Side-chain recognition between a helical minibinder and a DUF883 protein

The starting design is an 88-residue minibinder with three helices, modelled against a DUF883 domain-containing protein from Parvibaculum. All structures and binding effects described here are predicted by computation, and none has been measured.

Target sequence: MTESGAKKTADAELKDLREEIAALKEALEEERARKAPPFSKEDVEELGDKLQDGLTDLEKQIDSNPVPSALIAFGIGFLIGRVLGK

Starting design: SARKFMREILKLSRELLKEIKKAARGNKKAEREFRKQLLKDSREFRKEMLKEMKKSKGSKKGNYKMAIIGARFLRKLLRNLRKFIRAQ

In silico complex, binder last:
């Protein structure tokens, strides 16, 4: 895989991540509507904002420092878990 | 520093699983399915990342490849979380 090919693939993965974040927000909203769990609409919006911030940080670091990318992934997972575990 | 990276990933996985156990609220099946998939995806992620860290040695191409590995893991994690949410 060339550097140019790797960059194109990375950009495609980021696009797919935006779609997956949207799907997750939809799932959280449907769960709120169905079961009225302890997390609020404000919690879902804040989580959505944090997810976008994390993706933006990943985009900024994509060609220079891969370790923060991995930590961003787990950080995002942890935040989602905290929202769900309210 | 690969060893430190692996330790941190394991620590973060444990912390996530603690939050999921709380979120499961006794749904042992959903908790077990999430845990099993997370551990499988994390093991694959760690193996691929270690391989690329040894190979790339800081090249720009290697950095893109590591970012791809990380992004794919994040996508799998988000899908696993979505499945967990829908199992509740």

The binder's third helix runs along the target's N-terminal helix, offering nonpolar side chains to its alanines and leucines and arginines to its Glu13, Glu20 and Glu30. The binder's first helix lies against the hydrophobic, glycine-rich stretch around target Phe74 and Phe78, and the loop that follows reaches the target's C-terminus. Each mutant is made from, and compared with, the best design so far, called the baseline. Changes always refer to binder residues.

1. The first mutant is p.Tyr64Val + p.Ile68Ser + p.Leu81Trp, all in the third helix. Tyr64 lies against target Glu3, Ala6, Lys7, Ile62 and Asp63, Ile68 against target Ala6, Thr9 and Ala10, and Leu81 against target Ile80. The mutant is predicted to bind far more weakly and is dropped. It has no reliable placement on the target, so its contacts cannot be read. Shrinking two packed side chains could be responsible, as could the bulk of tryptophan.

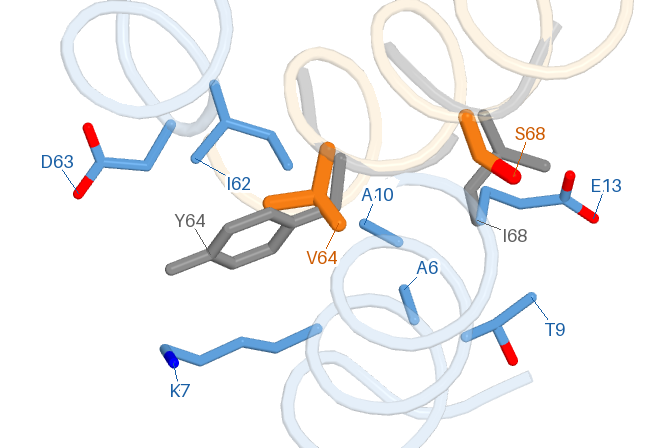
Changes p.Tyr64Val + p.Ile68Ser are overlaid on the starting pose near target Ala6, Thr9, Ala10 and Ile62, with old side chains gray, new ones orange and target residues blue. In every panel, a dashed line is a polar contact in that particular model; a bond that most other predictions lack is treated as absent in the text.

2. Near the end of the third helix, p.Ile85Phe replaces a side chain that meets target Ala27, Leu28, Glu31 and Leu84. It comes out behind in the prediction. Of those partners, phenylalanine keeps only Leu28, and binder Ala23 and Phe84 also lose touch with target Leu84. A rigid ring probably fits poorly where these two target segments converge.

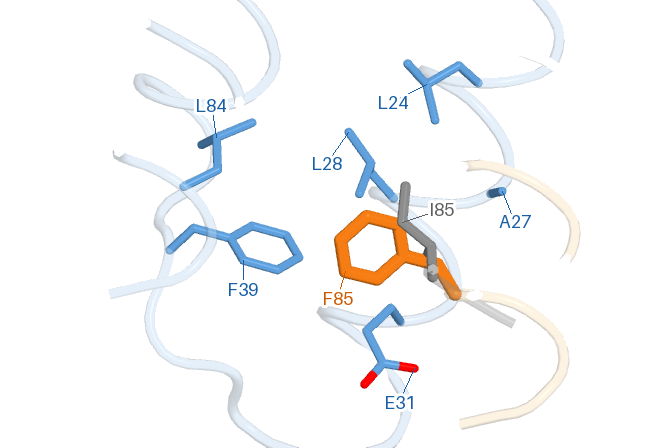
The p.Ile85Phe site is shown with target Ala27, Leu28, Glu31 and Leu84.

3. In the first helix, p.Ile9Ser puts a small polar residue where isoleucine rests on target Phe74. This mutant is predicted to bind more tightly and becomes the baseline. Serine still touches the ring, while binder Met49 gains target Val67 and Ala70, and binder Arg25 adds a hydrogen bond to the backbone of target Gly85. Although some other contacts lapse, less bulk beside the ring may let the helices settle more comfortably.

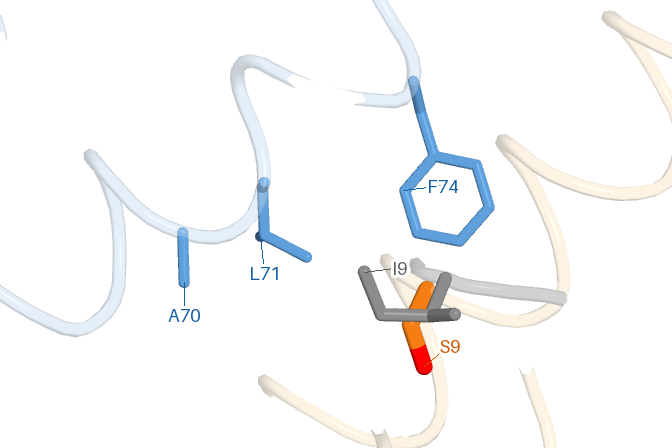
The change p.Ile9Ser appears beside target Ala70, Leu71 and Phe74.

4. Next comes p.Ser13Leu + p.Arg25Leu + p.Lys65Arg. Ser13 grazes target Phe74, Lys65 touches target Met1, and Arg25, in the loop, hydrogen-bonds to the backbone of target Leu84, Gly85 and Lys86. Predicted binding is worse, and the baseline stands. Leu13 now lies against target Phe74, but neither Leu25 nor Arg65 holds a steady contact. A leucine side chain cannot donate hydrogen bonds, which makes the loss of Arg25 a plausible cause, though it is not tested alone.

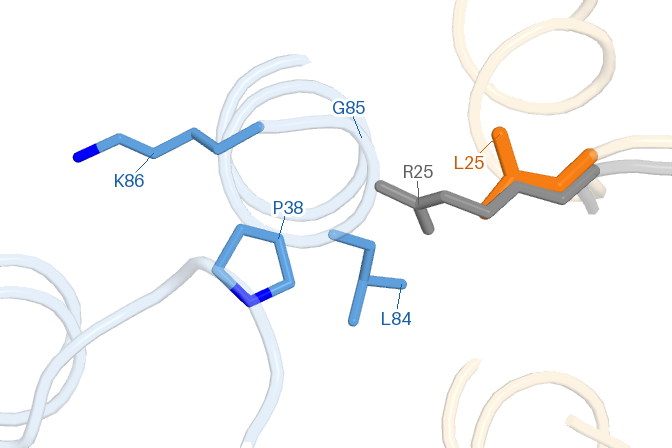
The loop change p.Arg25Leu is drawn with target Pro38, Leu84, Gly85 and Lys86.

5. With p.Ile85Lys, a charge enters a position that in this baseline contacts target Leu24, Ala27, Leu28 and Leu84. The prediction puts the mutant behind. Lysine retains most of that packing and forms a salt bridge with target Glu31, but binder Arg82 loses target Ala23 and Ala27. The ion pair may not repay the cost of drawing a charged group out of water into mostly nonpolar surroundings.

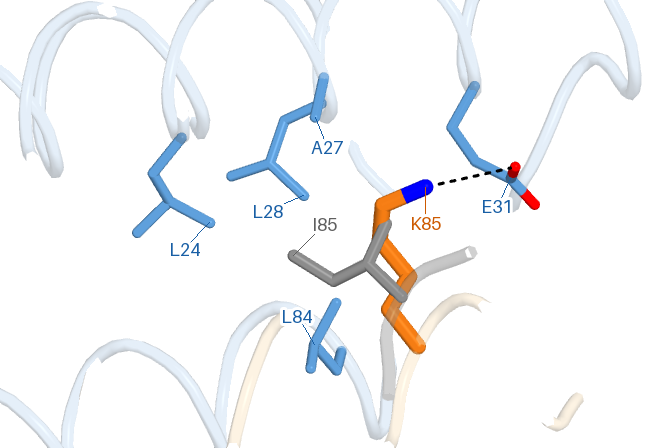
Target Leu24, Ala27, Leu28, Glu31 and Leu84 surround p.Ile85Lys.

6. The change p.Arg79Lys exchanges one cation for another in the third helix, where arginine forms a salt bridge with target Glu20. Predicted binding is about the same, so arginine stays. Lysine touches the glutamate without bridging to it. That bridge seems dispensable, perhaps because binder Arg82 also pairs with the same carboxylate.

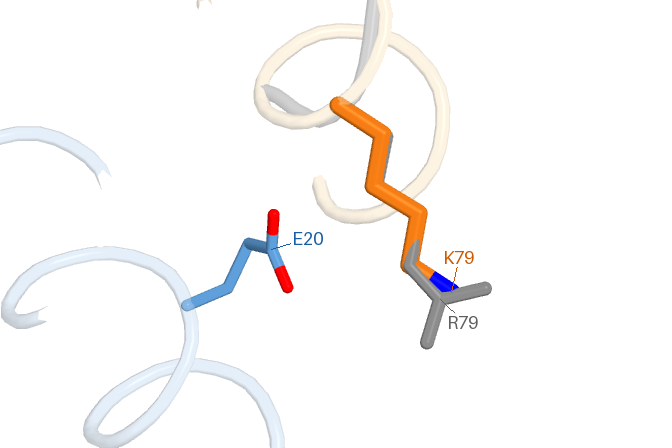
The change p.Arg79Lys is seen opposite target Glu20.

7. At the start of the third helix, p.Lys61Leu alters a residue that lies along target Met1, Thr2 and Glu3 and hydrogen-bonds to the Met1 backbone. The mutant comes out level in the prediction and is not retained. Leucine keeps target Met1 and Thr2 but gives up Glu3 and the hydrogen bond, suggesting that these contacts at the chain's tip contribute little.

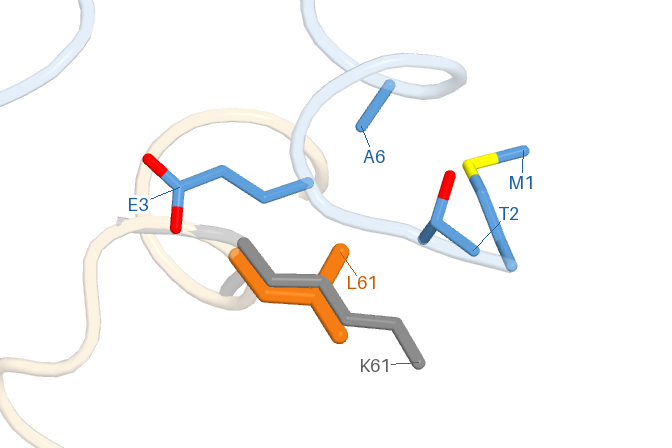
Target Met1, Thr2 and Glu3 are shown around p.Lys61Leu.

8. The mutant p.Glu19Ser + p.Asn63Phe + p.Arg75Asn alters three polar residues. Glu19 rests on target Phe78 and Gly81 and pairs with target Arg82. Asn63 hydrogen-bonds to the backbone of target Asp63 and touches target Pro66, while Arg75 meets target Glu20. Binding is predicted to be much weaker, and the changes are discarded. No dependable docking arrangement emerges. A large ring in place of a compact backbone partner could be disruptive, but the three effects cannot be separated.

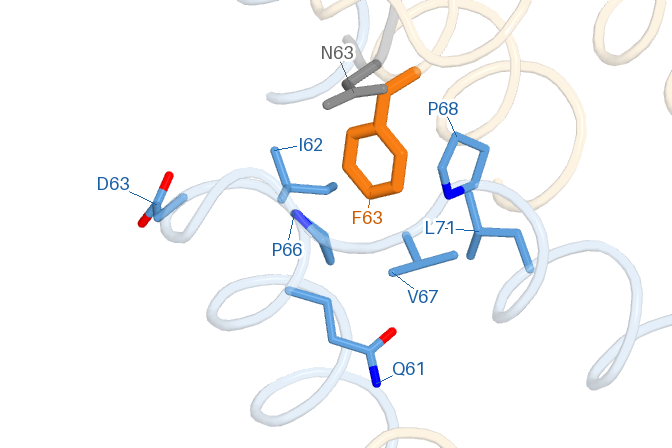
The change p.Asn63Phe is drawn near target Ile62, Asp63, Pro66 and Val67.

9. In p.Lys65Ala, a third-helix lysine whose only partner is target Met1 is cut back to a methyl group. The prediction is essentially unchanged, as is the baseline. Alanine makes no lasting contact with the target, so the lysine's touch on the terminal methionine appears to be worth little.

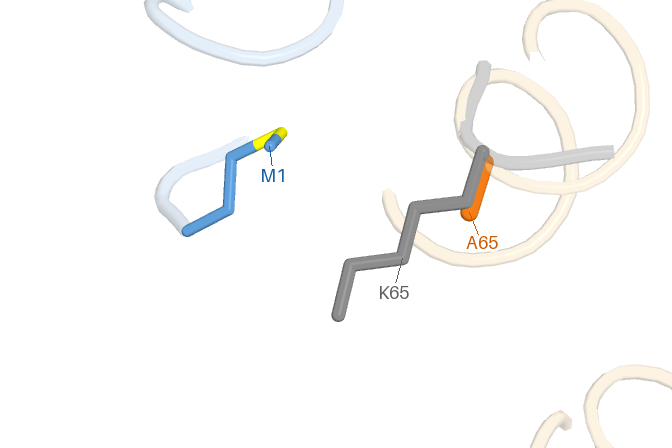
The p.Lys65Ala site is shown with target Met1.

10. At the same position, p.Lys65Glu reverses the charge beside target Met1. This mutant is predicted to bind about as well as the baseline, which keeps its lysine. Glutamate only brushes target Met1 and Ala6. Similar results for positive, neutral and negative side chains point to a position on the rim of the interface.

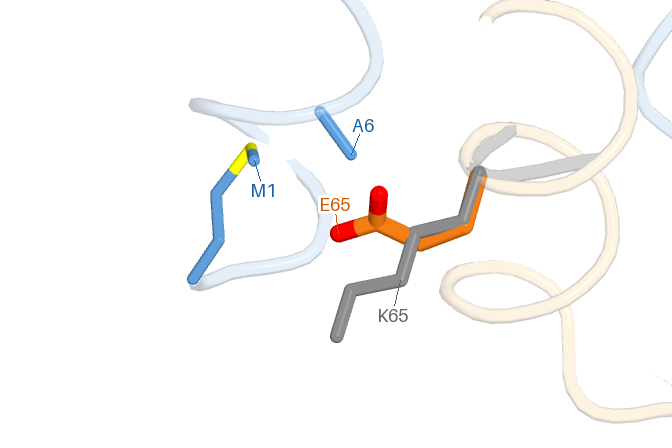
The change p.Lys65Glu appears with target Met1 and Ala6.

11. The change p.Gly70Ala adds a methyl group midway along the third helix, where glycine scarcely reaches the target's Ala70. Predicted binding holds steady, and the change is not carried forward. The two alanines now pack together, and alanine generally favors a helix more than glycine does, yet neither feature yields an evident advantage.

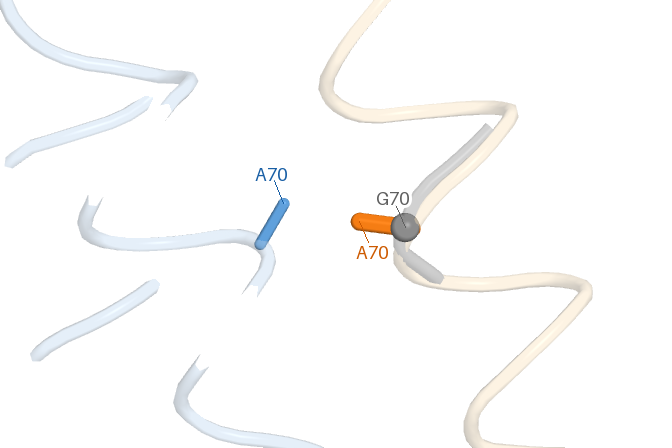
The binder change p.Gly70Ala faces the target's Ala70.

12. The mutant p.Leu12Gly + p.Leu74Met + p.Ile85Leu spans the first and third helices. Leu12 contacts target Leu71 and Phe74; Leu74 contacts target Leu17, Ala73 and Ile76; and Ile85 contacts target Leu24, Ala27, Leu28 and Leu84. It comes out ahead in the prediction, and all three changes enter the baseline. Gly12 hardly meets target Phe74, Met74 keeps its predecessor's partners, and Leu85 lies against target Ala27, Leu28 and Glu31. Binder Leu78 also reaches target Ile21. Extra room for the target's ring or a better aliphatic fit along the third helix could explain the gain, but no single change can claim it.

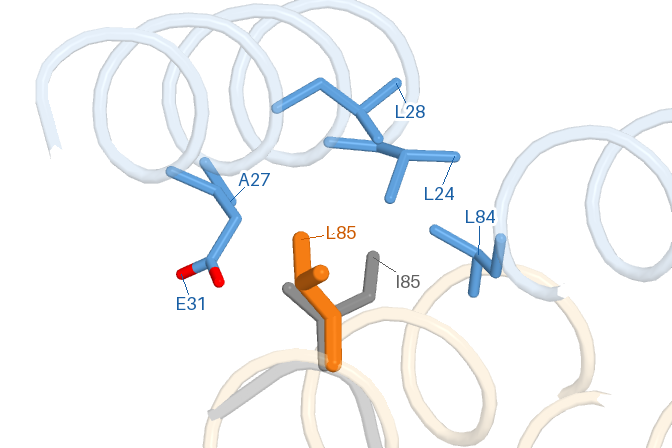
The change p.Ile85Leu is shown among target Leu24, Ala27, Leu28, Glu31 and Leu84.

13. Successive turns of the third helix change in p.Leu78Tyr + p.Arg82Met + p.Arg86Leu. Leu78 sits against target Glu20 and Ile21, while Arg82 and Arg86 form salt bridges with target Glu20 and Glu30, respectively. The mutant is predicted to bind far worse and is set aside. Tyr78 finds target Ile21 and Leu51, Met82 finds target Leu24 and Leu28, and Leu86 touches target Glu31, but both bridges are gone. Nonpolar packing probably substitutes poorly for charge pairing on this acidic helix, and the larger tyrosine may add strain.

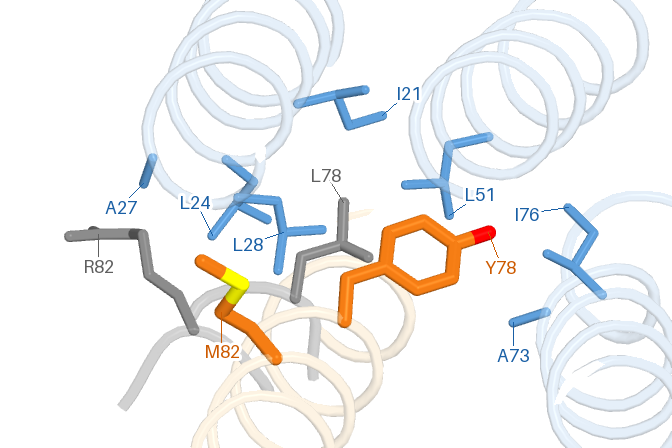
Changes p.Leu78Tyr + p.Arg82Met are drawn with target Ile21, Leu24, Leu28 and Leu51.

14. With p.Gly12Val, a branched side chain occupies the first-helix position where glycine just skims target Phe74. Predicted binding weakens, so glycine remains. Valine does pack against the ring, but the salt bridge from binder Glu19 to target Arg82 is lost. Filling this space may shift the helix at the expense of contacts farther along it.

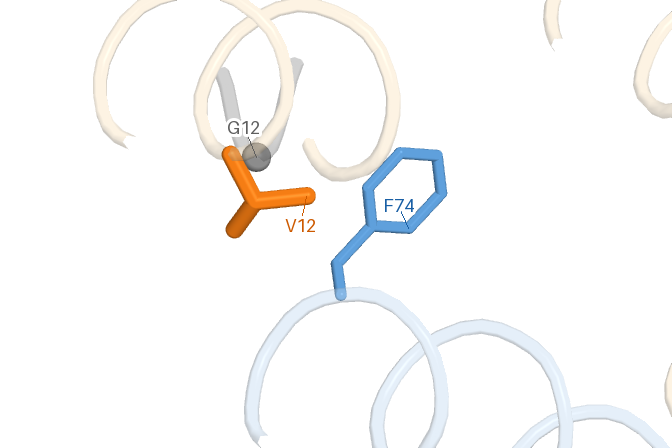
The p.Gly12Val site lies next to target Phe74.

15. The change p.Ser9Ile restores the starting residue where serine touches target Phe74. The mutant falls behind in the prediction, and serine is kept. Isoleucine contacts the same ring, but binder Phe45 no longer does. Together with mutant 3, this shows serine favored in two different backgrounds, plausibly because isoleucine crowds the target's phenylalanine.

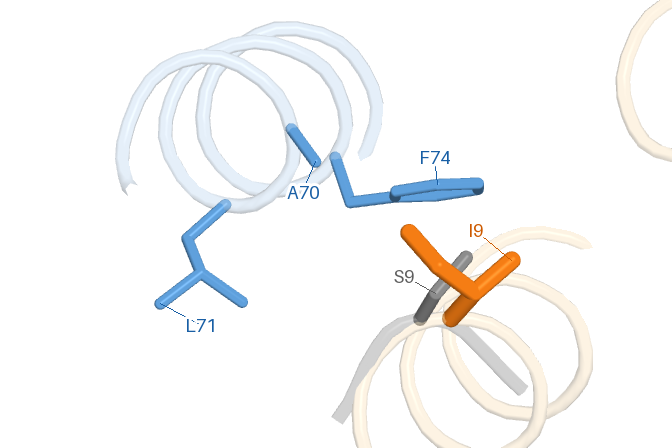
Target Ala70, Leu71 and Phe74 are shown beside p.Ser9Ile.

16. Farther along the first helix, p.Leu16Ile replaces a leucine that rests on target Gly77 with its isomer. Tighter binding is predicted, and the mutant becomes the baseline. Isoleucine keeps target Gly77 and adds target Phe74 and Phe78, while binder Glu8 gains target Leu71. Glycine leaves a shallow hollow between the aromatic residues, and a side chain that branches nearer the backbone probably fits it better.

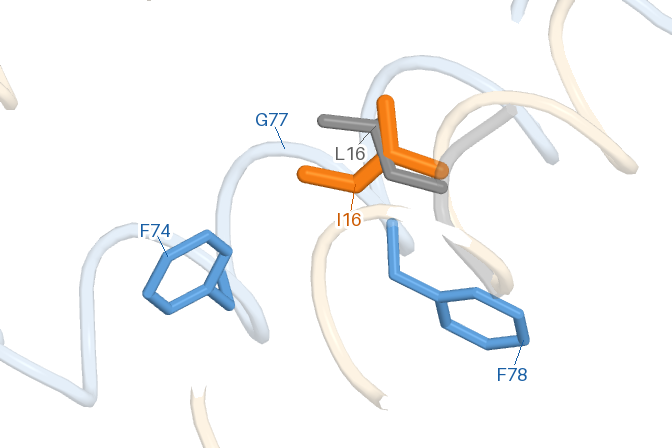
The change p.Leu16Ile is seen against target Phe74, Gly77 and Phe78.

17. In p.Leu85Phe, an aromatic ring replaces the leucine lying against target Ala27, Leu28 and Glu31. This mutant comes out far behind in the prediction, and leucine stays. Phenylalanine keeps those partners and adds target Leu24 and Leu84, so the local contacts do not explain the result. Binder Leu78 does lose target Leu51, hinting that the ring disturbs neighboring packing, as it may have in mutant 2.

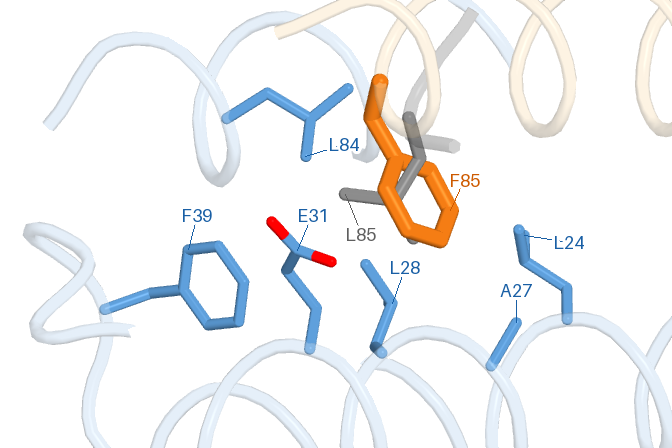
Target Leu24, Ala27, Leu28, Glu31 and Leu84 frame p.Leu85Phe.

18. The change p.Ile68Leu moves the branch point of a third-helix side chain that covers target Ala6, Thr9 and Ala10. The mutant is predicted to bind more weakly and is not kept. Leucine touches target Thr9 and Glu13 but leaves both alanines. As at binder position 16, isoleucine seems the better match for a shallow surface formed by small residues.

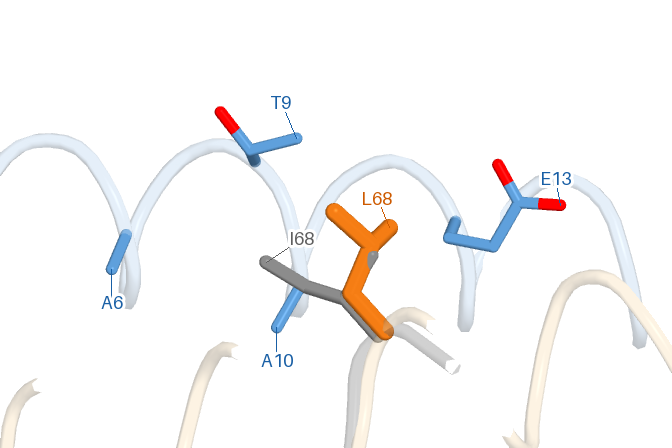
The change p.Ile68Leu appears with target Ala6, Thr9, Ala10 and Glu13.

19. The mutant p.Phe45Tyr + p.Tyr64Glu + p.Leu85Ser involves the second and third helices. Phe45 meets target Ala70 and Phe74; Tyr64 spans target Glu3, Ala6, Lys7, Ile62 and Asp63; and Leu85 meets target Ala27, Leu28 and Glu31. Predicted binding is much worse, leaving the baseline in place. Tyr45 keeps its packing and hydrogen-bonds to the backbone of target Ala70, but Glu64 retains only target Ile62, and Ser85 makes only glancing contact. Lost packing at both ends of the third helix is a likely cause, perhaps with repulsion between Glu64 and the target's nearby acidic residues.

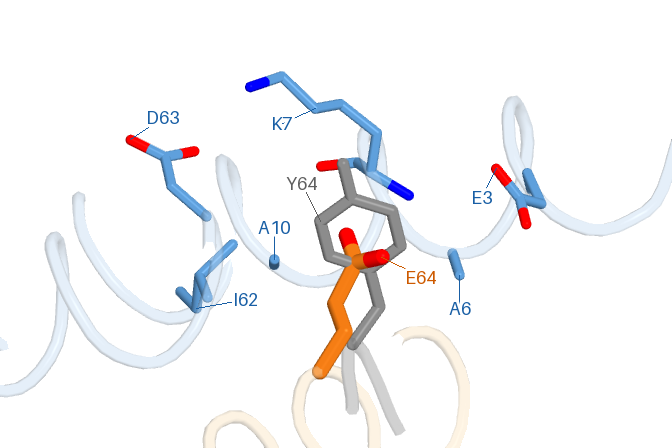
The change p.Tyr64Glu is drawn with target Glu3, Ala6, Lys7, Ile62 and Asp63.

The best design overall is mutant 16, which carries p.Ile9Ser + p.Leu12Gly + p.Leu16Ile + p.Leu74Met + p.Ile85Leu. It is predicted to bind far better than the starting design, and its interface is modelled with confidence.

Final design: SARKFMRESLKGSREILKEIKKAARGNKKAEREFRKQLLKDSREFRKEMLKEMKKSKGSKKGNYKMAIIGARFMRKLLRNLRKFLRAQ

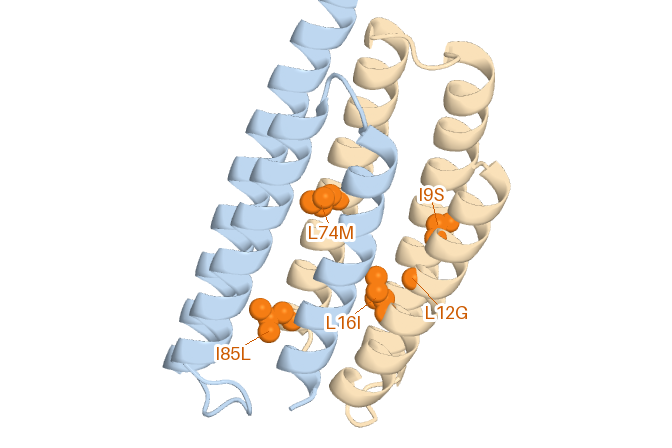
The whole final complex is shown with the target pale blue, the binder pale orange and the side chains that differ from the start as orange spheres.

Against the target's Phe74, Gly77 and Phe78, the predictions favor a first helix with small side chains at positions 9 and 12 and a β-branched one at 16. Single changes support serine over isoleucine at 9, glycine over valine at 12, and isoleucine over leucine at 16. Added bulk at 9 or 12 is best avoided, even when it touches the target.

Along the third helix, the predictions favor isoleucine at 68, over the target's small residues, and a medium aliphatic side chain at 85, where phenylalanine and lysine both fare worse. Methionine and leucine at binder position 74 reach the same partners and are not compared in isolation. Binder positions 61, 65, 70 and 79 tolerate the single changes tried, with no predicted gain.

The favored designs also keep binder Tyr64 bridging two target segments, Arg25 and Asn63 hydrogen-bonding to the target's backbone, and Arg82 and Arg86 pairing with its glutamates. The evidence for these comes only from combined changes and is less certain, but every mutant that replaces any of them is predicted to bind worse.